Interviewer: What surface does this binder cover?

Designer: An acidic, mostly loop-built patch, with a few hydrophobic side chains, on a STAS domain-containing protein from Gammaproteobacteria. The 90-residue minibinder meets it with its second and third helices. Every structure and binding effect here is computed rather than measured.

Interviewer: The target sequence is: MVSWPCLLKLEGDDELIYLKDKQDLISECQELIFSDDDHVIDSSGLSYIIKTSLNELTLVDNQKIFTVEQVTDLIRSHEFNKAEVCLTKIYFETTSDAIESLNS

The starting binder, our first baseline, is: QSAQEKIDRIRRELYEELRQANEAEAYAREHSKASDDAIRAFFVAVKRRILNKQRKGLRDIIKNDPLNDDQRQQIAELQIAIEEEKKALQ

In silico complex, binder last:
């Protein structure tokens, strides 16, 4: 169901976190508490809320779909905060390509 | 700066900044011509910004600093407090 890789977007934070697979999700979310305003966006643009229940971390469909342009805007905000890349040169053909660009 | 010093600063700043925001809201309700709804919405945004800033600080500590069990518990308690405050803003 979830299309990997994903990105993690925490409310109020322009830093985007690349998640190669579910193990990255578990590792990055370790010891964190989330609200419904934090979400994961998969390679298809589907949005999920993070829930922790019974010592298990799950992704719950948020019924929101991000377009490639919306994901690109998130990446532009991420890069602006880092002041590393000219924003006018940031373009992506697909949501999957956009998320993959965060792989470091 | 040590992980404990960062945790202590976040705890102090969290409660002091929320207290200051609540005092500013009370002042605005007494002295502003803005509607109660407009004042509430403005200060909800202010308080959410405070809460998210401190939550990011806690995440940065978890990510970058070695922590003992007591420090992990302190961070967990602060994250719970932050989320409880977010729920109260609803």

Each step mutates the baseline, the best binder so far. First comes Arg48Gln/Arg55Leu, in helix 2. Arg48 forms salt bridges with target Glu11 and Asp37, while Arg55 pairs with target Asp38 and hydrogen-bonds to Glu11's backbone. Would this variant bind less well?

Designer: Yes, less well, by prediction. Neither replacement keeps a steady contact, and binder Arg59 shifts partners. Removing positive charges from this acidic patch is the likely cost.

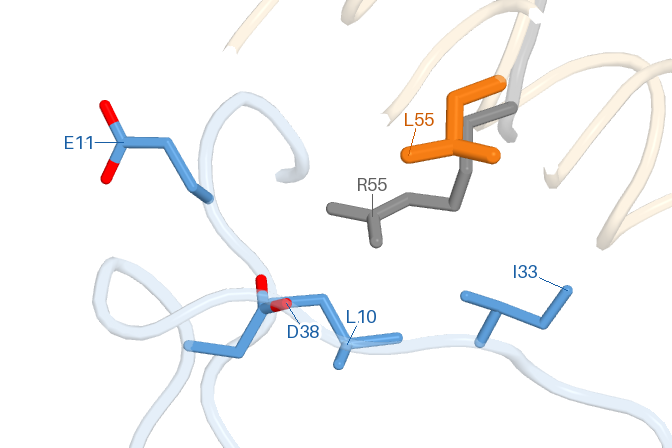
Arg55Leu near target Glu11 and Asp38, with the old side chain gray, the new one orange and target residues blue. Throughout, dashed lines are the polar contacts of just the one model drawn; the text goes by what most predictions agree on, which may be fewer bonds.

Interviewer: In helix 3, Gln79 hydrogen-bonds to the backbone of target Glu31 and Ile33, and both it and Glu83 rest against Ile33. Does binding survive Gln79Pro/Glu83Phe intact?

Designer: No, predicted binding weakens sharply, and the binder has no reliable placement. Proline cannot make those bonds and may distort the helix, though either mutation could contribute.

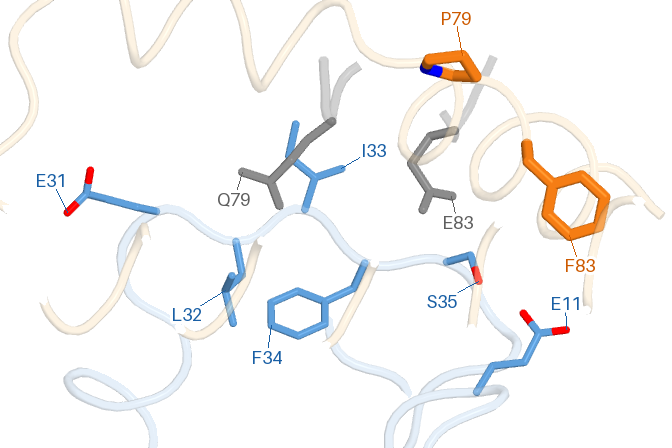
Gln79Pro/Glu83Phe overlaid on the baseline pose, near target Glu31, Ile33 and Phe34.

Interviewer: Lys56Arg/Gln79Ile changes that glutamine and helix 2's Lys56, which pairs with target Asp13 and Glu15. I need a binder at least as good as the baseline. Does this clear that bar?

Designer: No, it is predicted to fall far short, with no dependable pose. Arginine keeps the charge, so I suspect the loss of Gln79's hydrogen bonds.

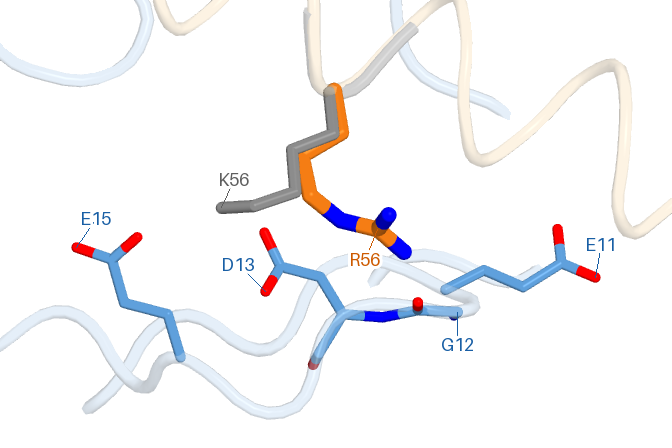
Lys56Arg overlaid on the baseline pose, near target Asp13 and Glu15.

Interviewer: Arg48Thr alone replaces the partner of target Glu11 and Asp37. What is the expected affinity change?

Designer: A predicted decrease. Thr48 makes no lasting contact, probably because it is short and uncharged, and binder Lys86 also loses its salt bridge to Glu11.

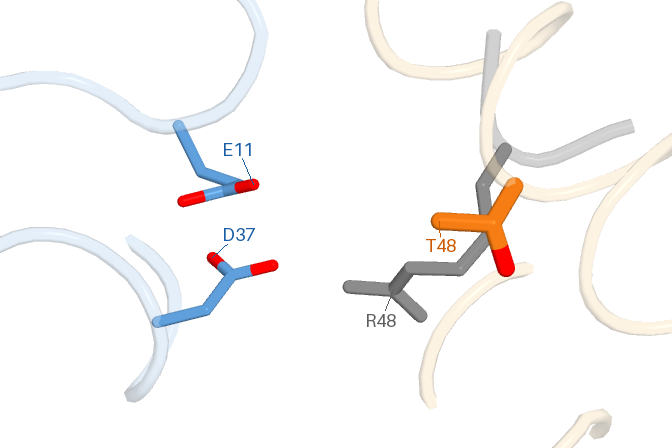
Arg48Thr beside target Glu11 and Asp37.

Interviewer: Lys86Phe replaces that helix 3 lysine, paired with target Glu11 in the baseline. Which way does binding move, if at all?

Designer: Steeply downward in the prediction, leaving no trustworthy pose. This baseline may depend on that charge pair.

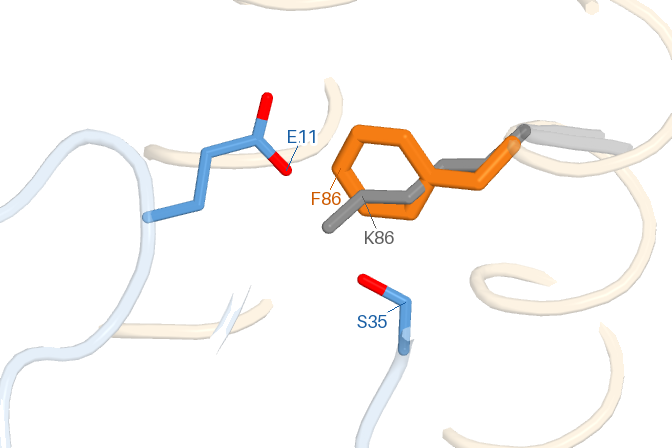
Lys86Phe overlaid on the baseline pose, near target Glu11 and Ser35.

Interviewer: Ile62, in helix 2, lies against target Glu31. Does Ile62Thr bring stronger binding?

Designer: No, modelled binding weakens greatly. Threonine only grazes Glu31, and binder Gln79 loses its bond to target Ile33's backbone. Isoleucine's nonpolar bulk may brace this region.

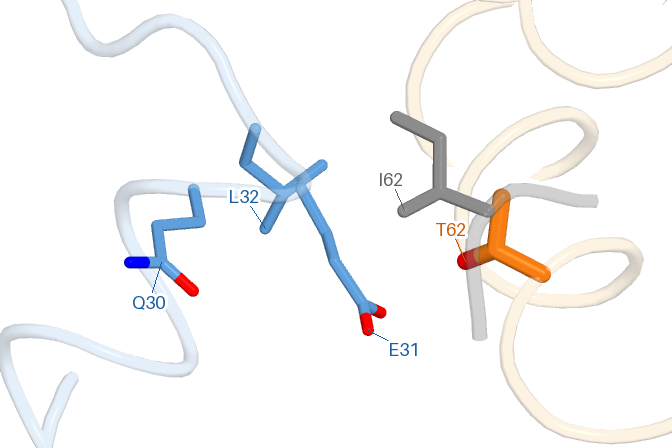
Ile62Thr beside target Gln30, Glu31 and Leu32.

Interviewer: Arg72, in helix 3, leans on target Glu31 and forms a salt bridge with it. Would Arg72Glu bind less well than the baseline?

Designer: Yes, far less well, by prediction. No reliable pose emerges, plausibly because attraction becomes repulsion between two acids.

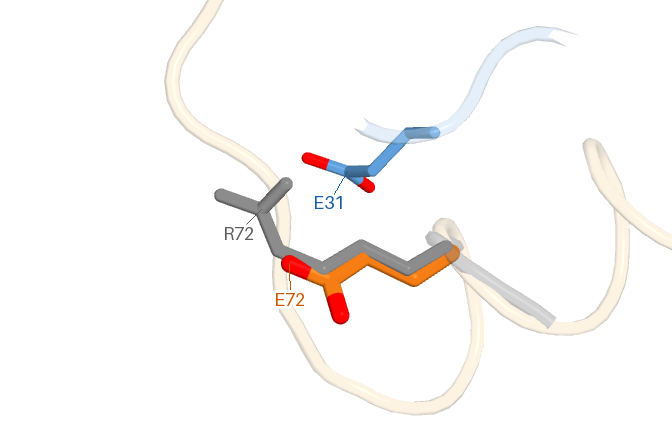
Arg72Glu overlaid on the baseline pose, near target Glu31.

Interviewer: Arg48Thr/Asn52Val replaces the arginine bridging target Glu11 and Asp37, plus a helix 2 asparagine that hydrogen-bonds to Glu11 and touches target Gly12. Does binding survive intact?

Designer: Yes, and it is predicted to improve, making this the baseline. Val52 settles against target Gly12 and Asp13, Thr48 brushes Gly12, and binder Arg55 moves its backbone hydrogen bond from target Glu11 to Ile33. Since Arg48Thr alone hurts, valine seems responsible, perhaps by fitting where glycine leaves the loop backbone exposed.

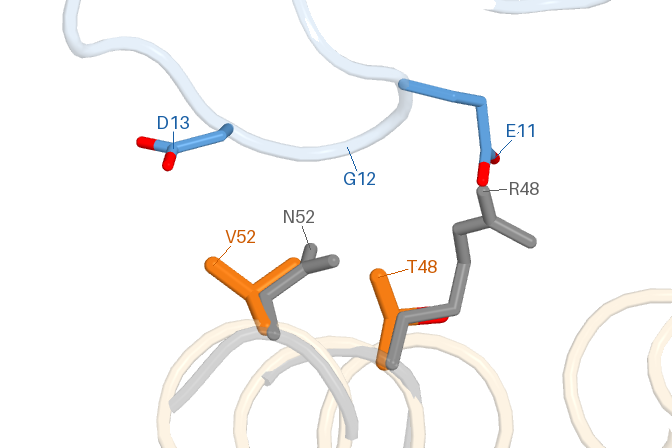
Arg48Thr/Asn52Val near target Glu11, Gly12 and Asp13, with the old binder overlaid on the new pose.

Interviewer: Val52Lys puts a charge where valine meets target Gly12 and Asp13. Is it at least as good as the baseline?

Designer: No, its computed binding falls far short. Lys52 gains a salt bridge to target Glu11 but leaves Asp13, and binder Arg55 comes off target Leu10. Compact fit apparently matters more here than charge.

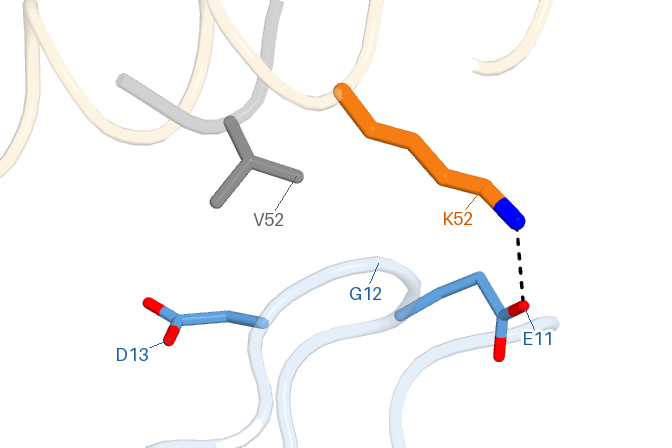
Val52Lys beside target Glu11, Gly12 and Asp13.

Interviewer: Binder Glu83 now sits close to target Asp38. What affinity change is expected from Glu83Leu?

Designer: An increase is predicted, and the mutation is carried forward. Leucine nestles against target Ile33 and Phe34, probably exchanging charge repulsion for hydrophobic contact.

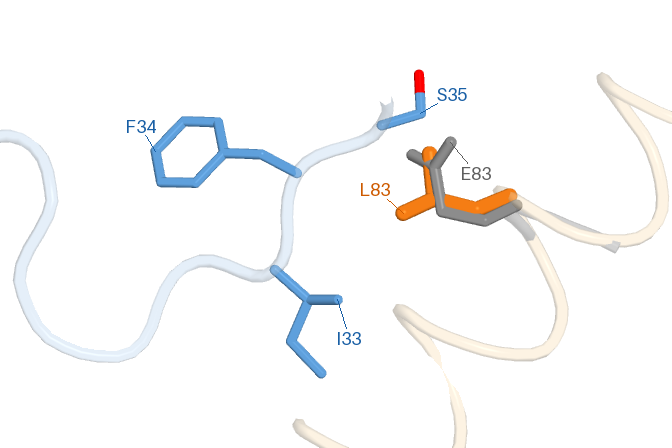
Glu83Leu beside target Ile33, Phe34 and Ser35.

Interviewer: Binder Glu16, in helix 1, has no steady target contact, and Lys86 now rests on target Glu11 without a salt bridge. Which way, if any, does Glu16Gln/Lys86Phe move binding?

Designer: Upward, in the prediction, so both join the baseline. Phe86 lies against Glu11, Gln16 stays off the interface, and binder Thr48 and Lys56 gain packing with target Gly12 and Glu15, respectively. Lys86Phe may be tolerable now because there is no salt bridge to lose, while Glu16Gln removes negative charge. Neither can take sole credit.

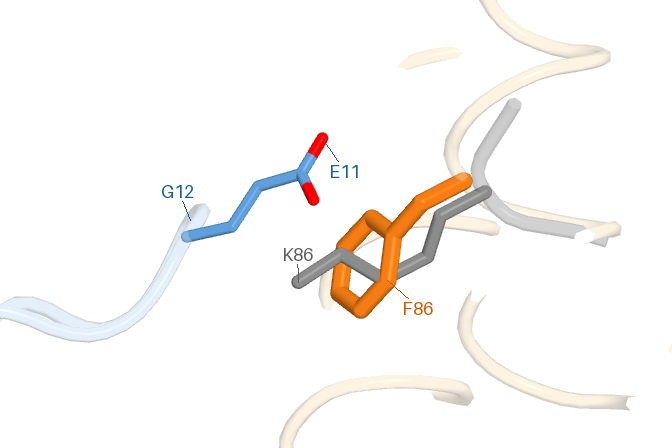
Lys86Phe beside target Glu11 and Gly12.

Interviewer: Does Phe86Leu, replacing the ring on target Glu11, bring stronger binding?

Designer: No, predicted binding about matches the baseline, which keeps Phe86. Leucine still touches Glu11, although the added packing by binder Thr48 and Lys56 disappears. An aromatic ring seems unnecessary.

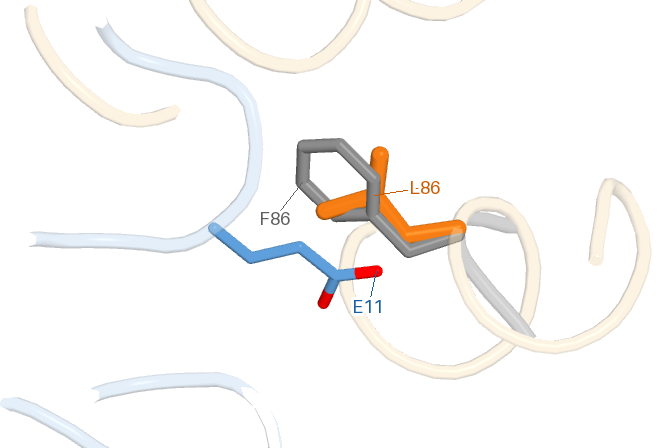
Phe86Leu beside target Glu11.

Interviewer: In helix 2, Arg55 touches target Leu10, bonds to Ile33's backbone and pairs with Asp38, while Lys63 pairs with target Glu28. Would Arg55Gln/Lys63Glu bind less well?

Designer: Yes, much less well in the prediction, with no credible pose. Glutamine lacks arginine's reach and charge, and Glu63 may repel Glu28.

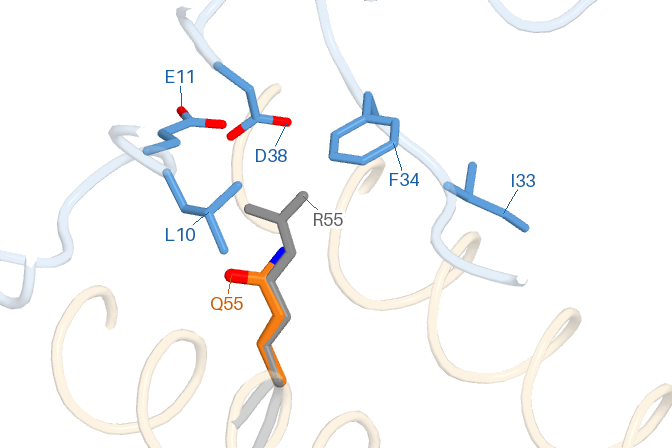
Arg55Gln overlaid on the baseline pose, near target Leu10, Ile33 and Asp38.

Interviewer: Lys63Ala changes only that partner of target Glu28. Does binding survive intact?

Designer: Yes, essentially intact as modelled, and the baseline stays. Ala63 has no stable contact, so the salt bridge looks dispensable. That points toward Arg55 in the previous step, without excluding repulsion from Glu63.

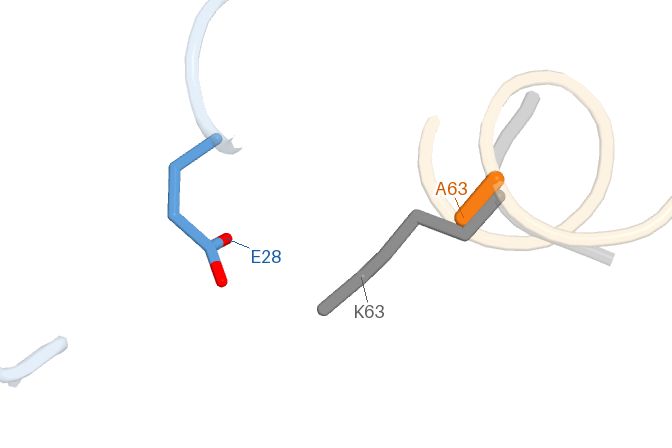
Lys63Ala beside target Glu28.

Interviewer: Lys56Thr/Ile62Phe replaces the lysine paired with target Asp13 and Glu15 and the isoleucine on target Glu31. Does it at least match the baseline?

Designer: No, it is predicted to fall short. Phe62 reaches target Glu31 and Leu32, but Thr56 only skims Asp13. The lost salt bridges may outweigh the added packing, or the ring may fit poorly.

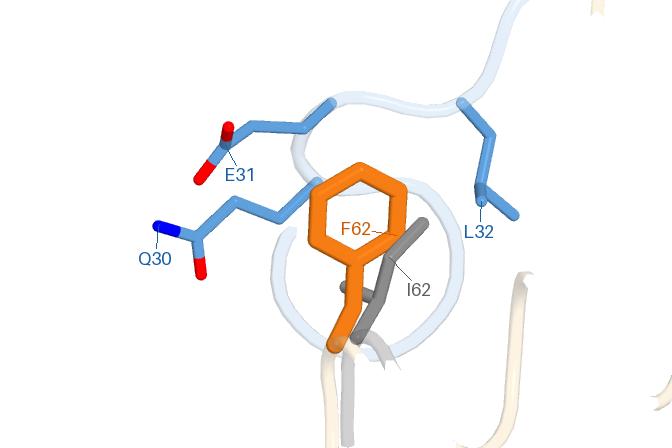
Ile62Phe beside target Gln30, Glu31 and Leu32.

Interviewer: Val52 sits on target Gly12 and Asp13, and Gln79 holds the target backbone at Glu31 and Ile33. What affinity change is expected from Val52Arg/Gln79Ile?

Designer: A large predicted decrease, without a reliable pose. Both are suspect: arginine is long and charged like the earlier Lys52, and isoleucine's side chain cannot hydrogen-bond.

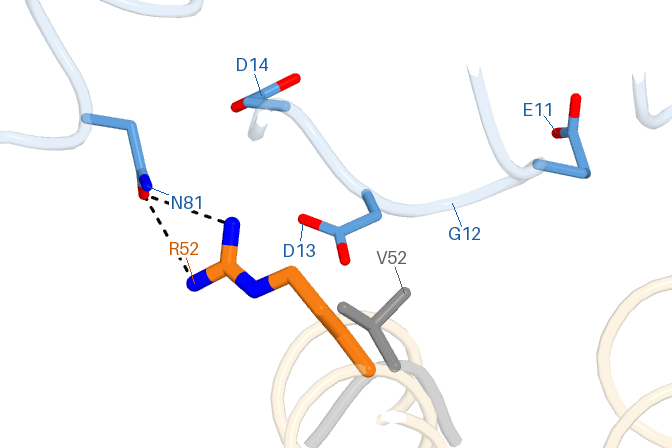
Val52Arg near target Glu11, Gly12 and Asp13.

Interviewer: Which design is best overall?

Designer: The one carrying Glu16Gln/Arg48Thr/Asn52Val/Glu83Leu/Lys86Phe. It has a confidently modelled interface and is predicted to bind far better than the start.

Its sequence is: QSAQEKIDRIRRELYQELRQANEAEAYAREHSKASDDAIRAFFVAVKTRILVKQRKGLRDIIKNDPLNDDQRQQIAELQIAILEEFKALQ

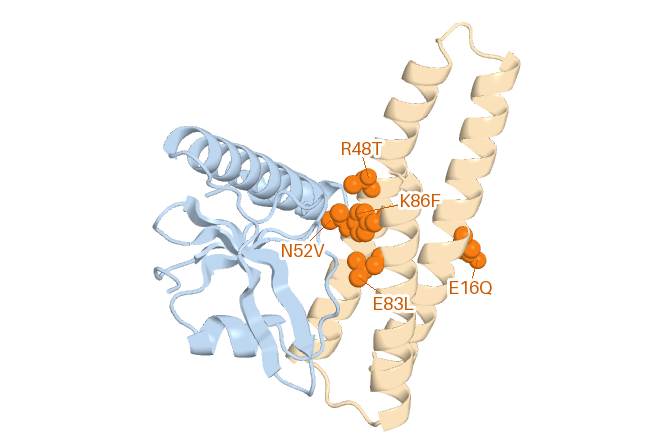
The final complex, with the target pale blue, the binder pale orange and side chains that differ from the start as orange spheres.

Interviewer: What does this target want from a binder?

Designer: The predictions favor well-placed positive charges: Arg55 at target Asp38, Lys56 at target Asp13 and Glu15, and Arg72 at target Glu31. They also favor Gln79 bonding to the target backbone. Of these four, only Arg72 is changed alone, so the others are less certain.

Around them, they favor nonpolar packing: a compact valine at 52 against target Gly12, isoleucine at 62 against target Glu31, and leucine at 83 against target Ile33 and Phe34. In the final setting, phenylalanine or leucine serves at 86, and Lys63 is optional.

They disfavor long, charged side chains at 52, a small polar one at 62 and an acid at 72. They also warn against removing the starting salt bridges at 48 or 86 in isolation, since those mutations fare well only alongside other changes.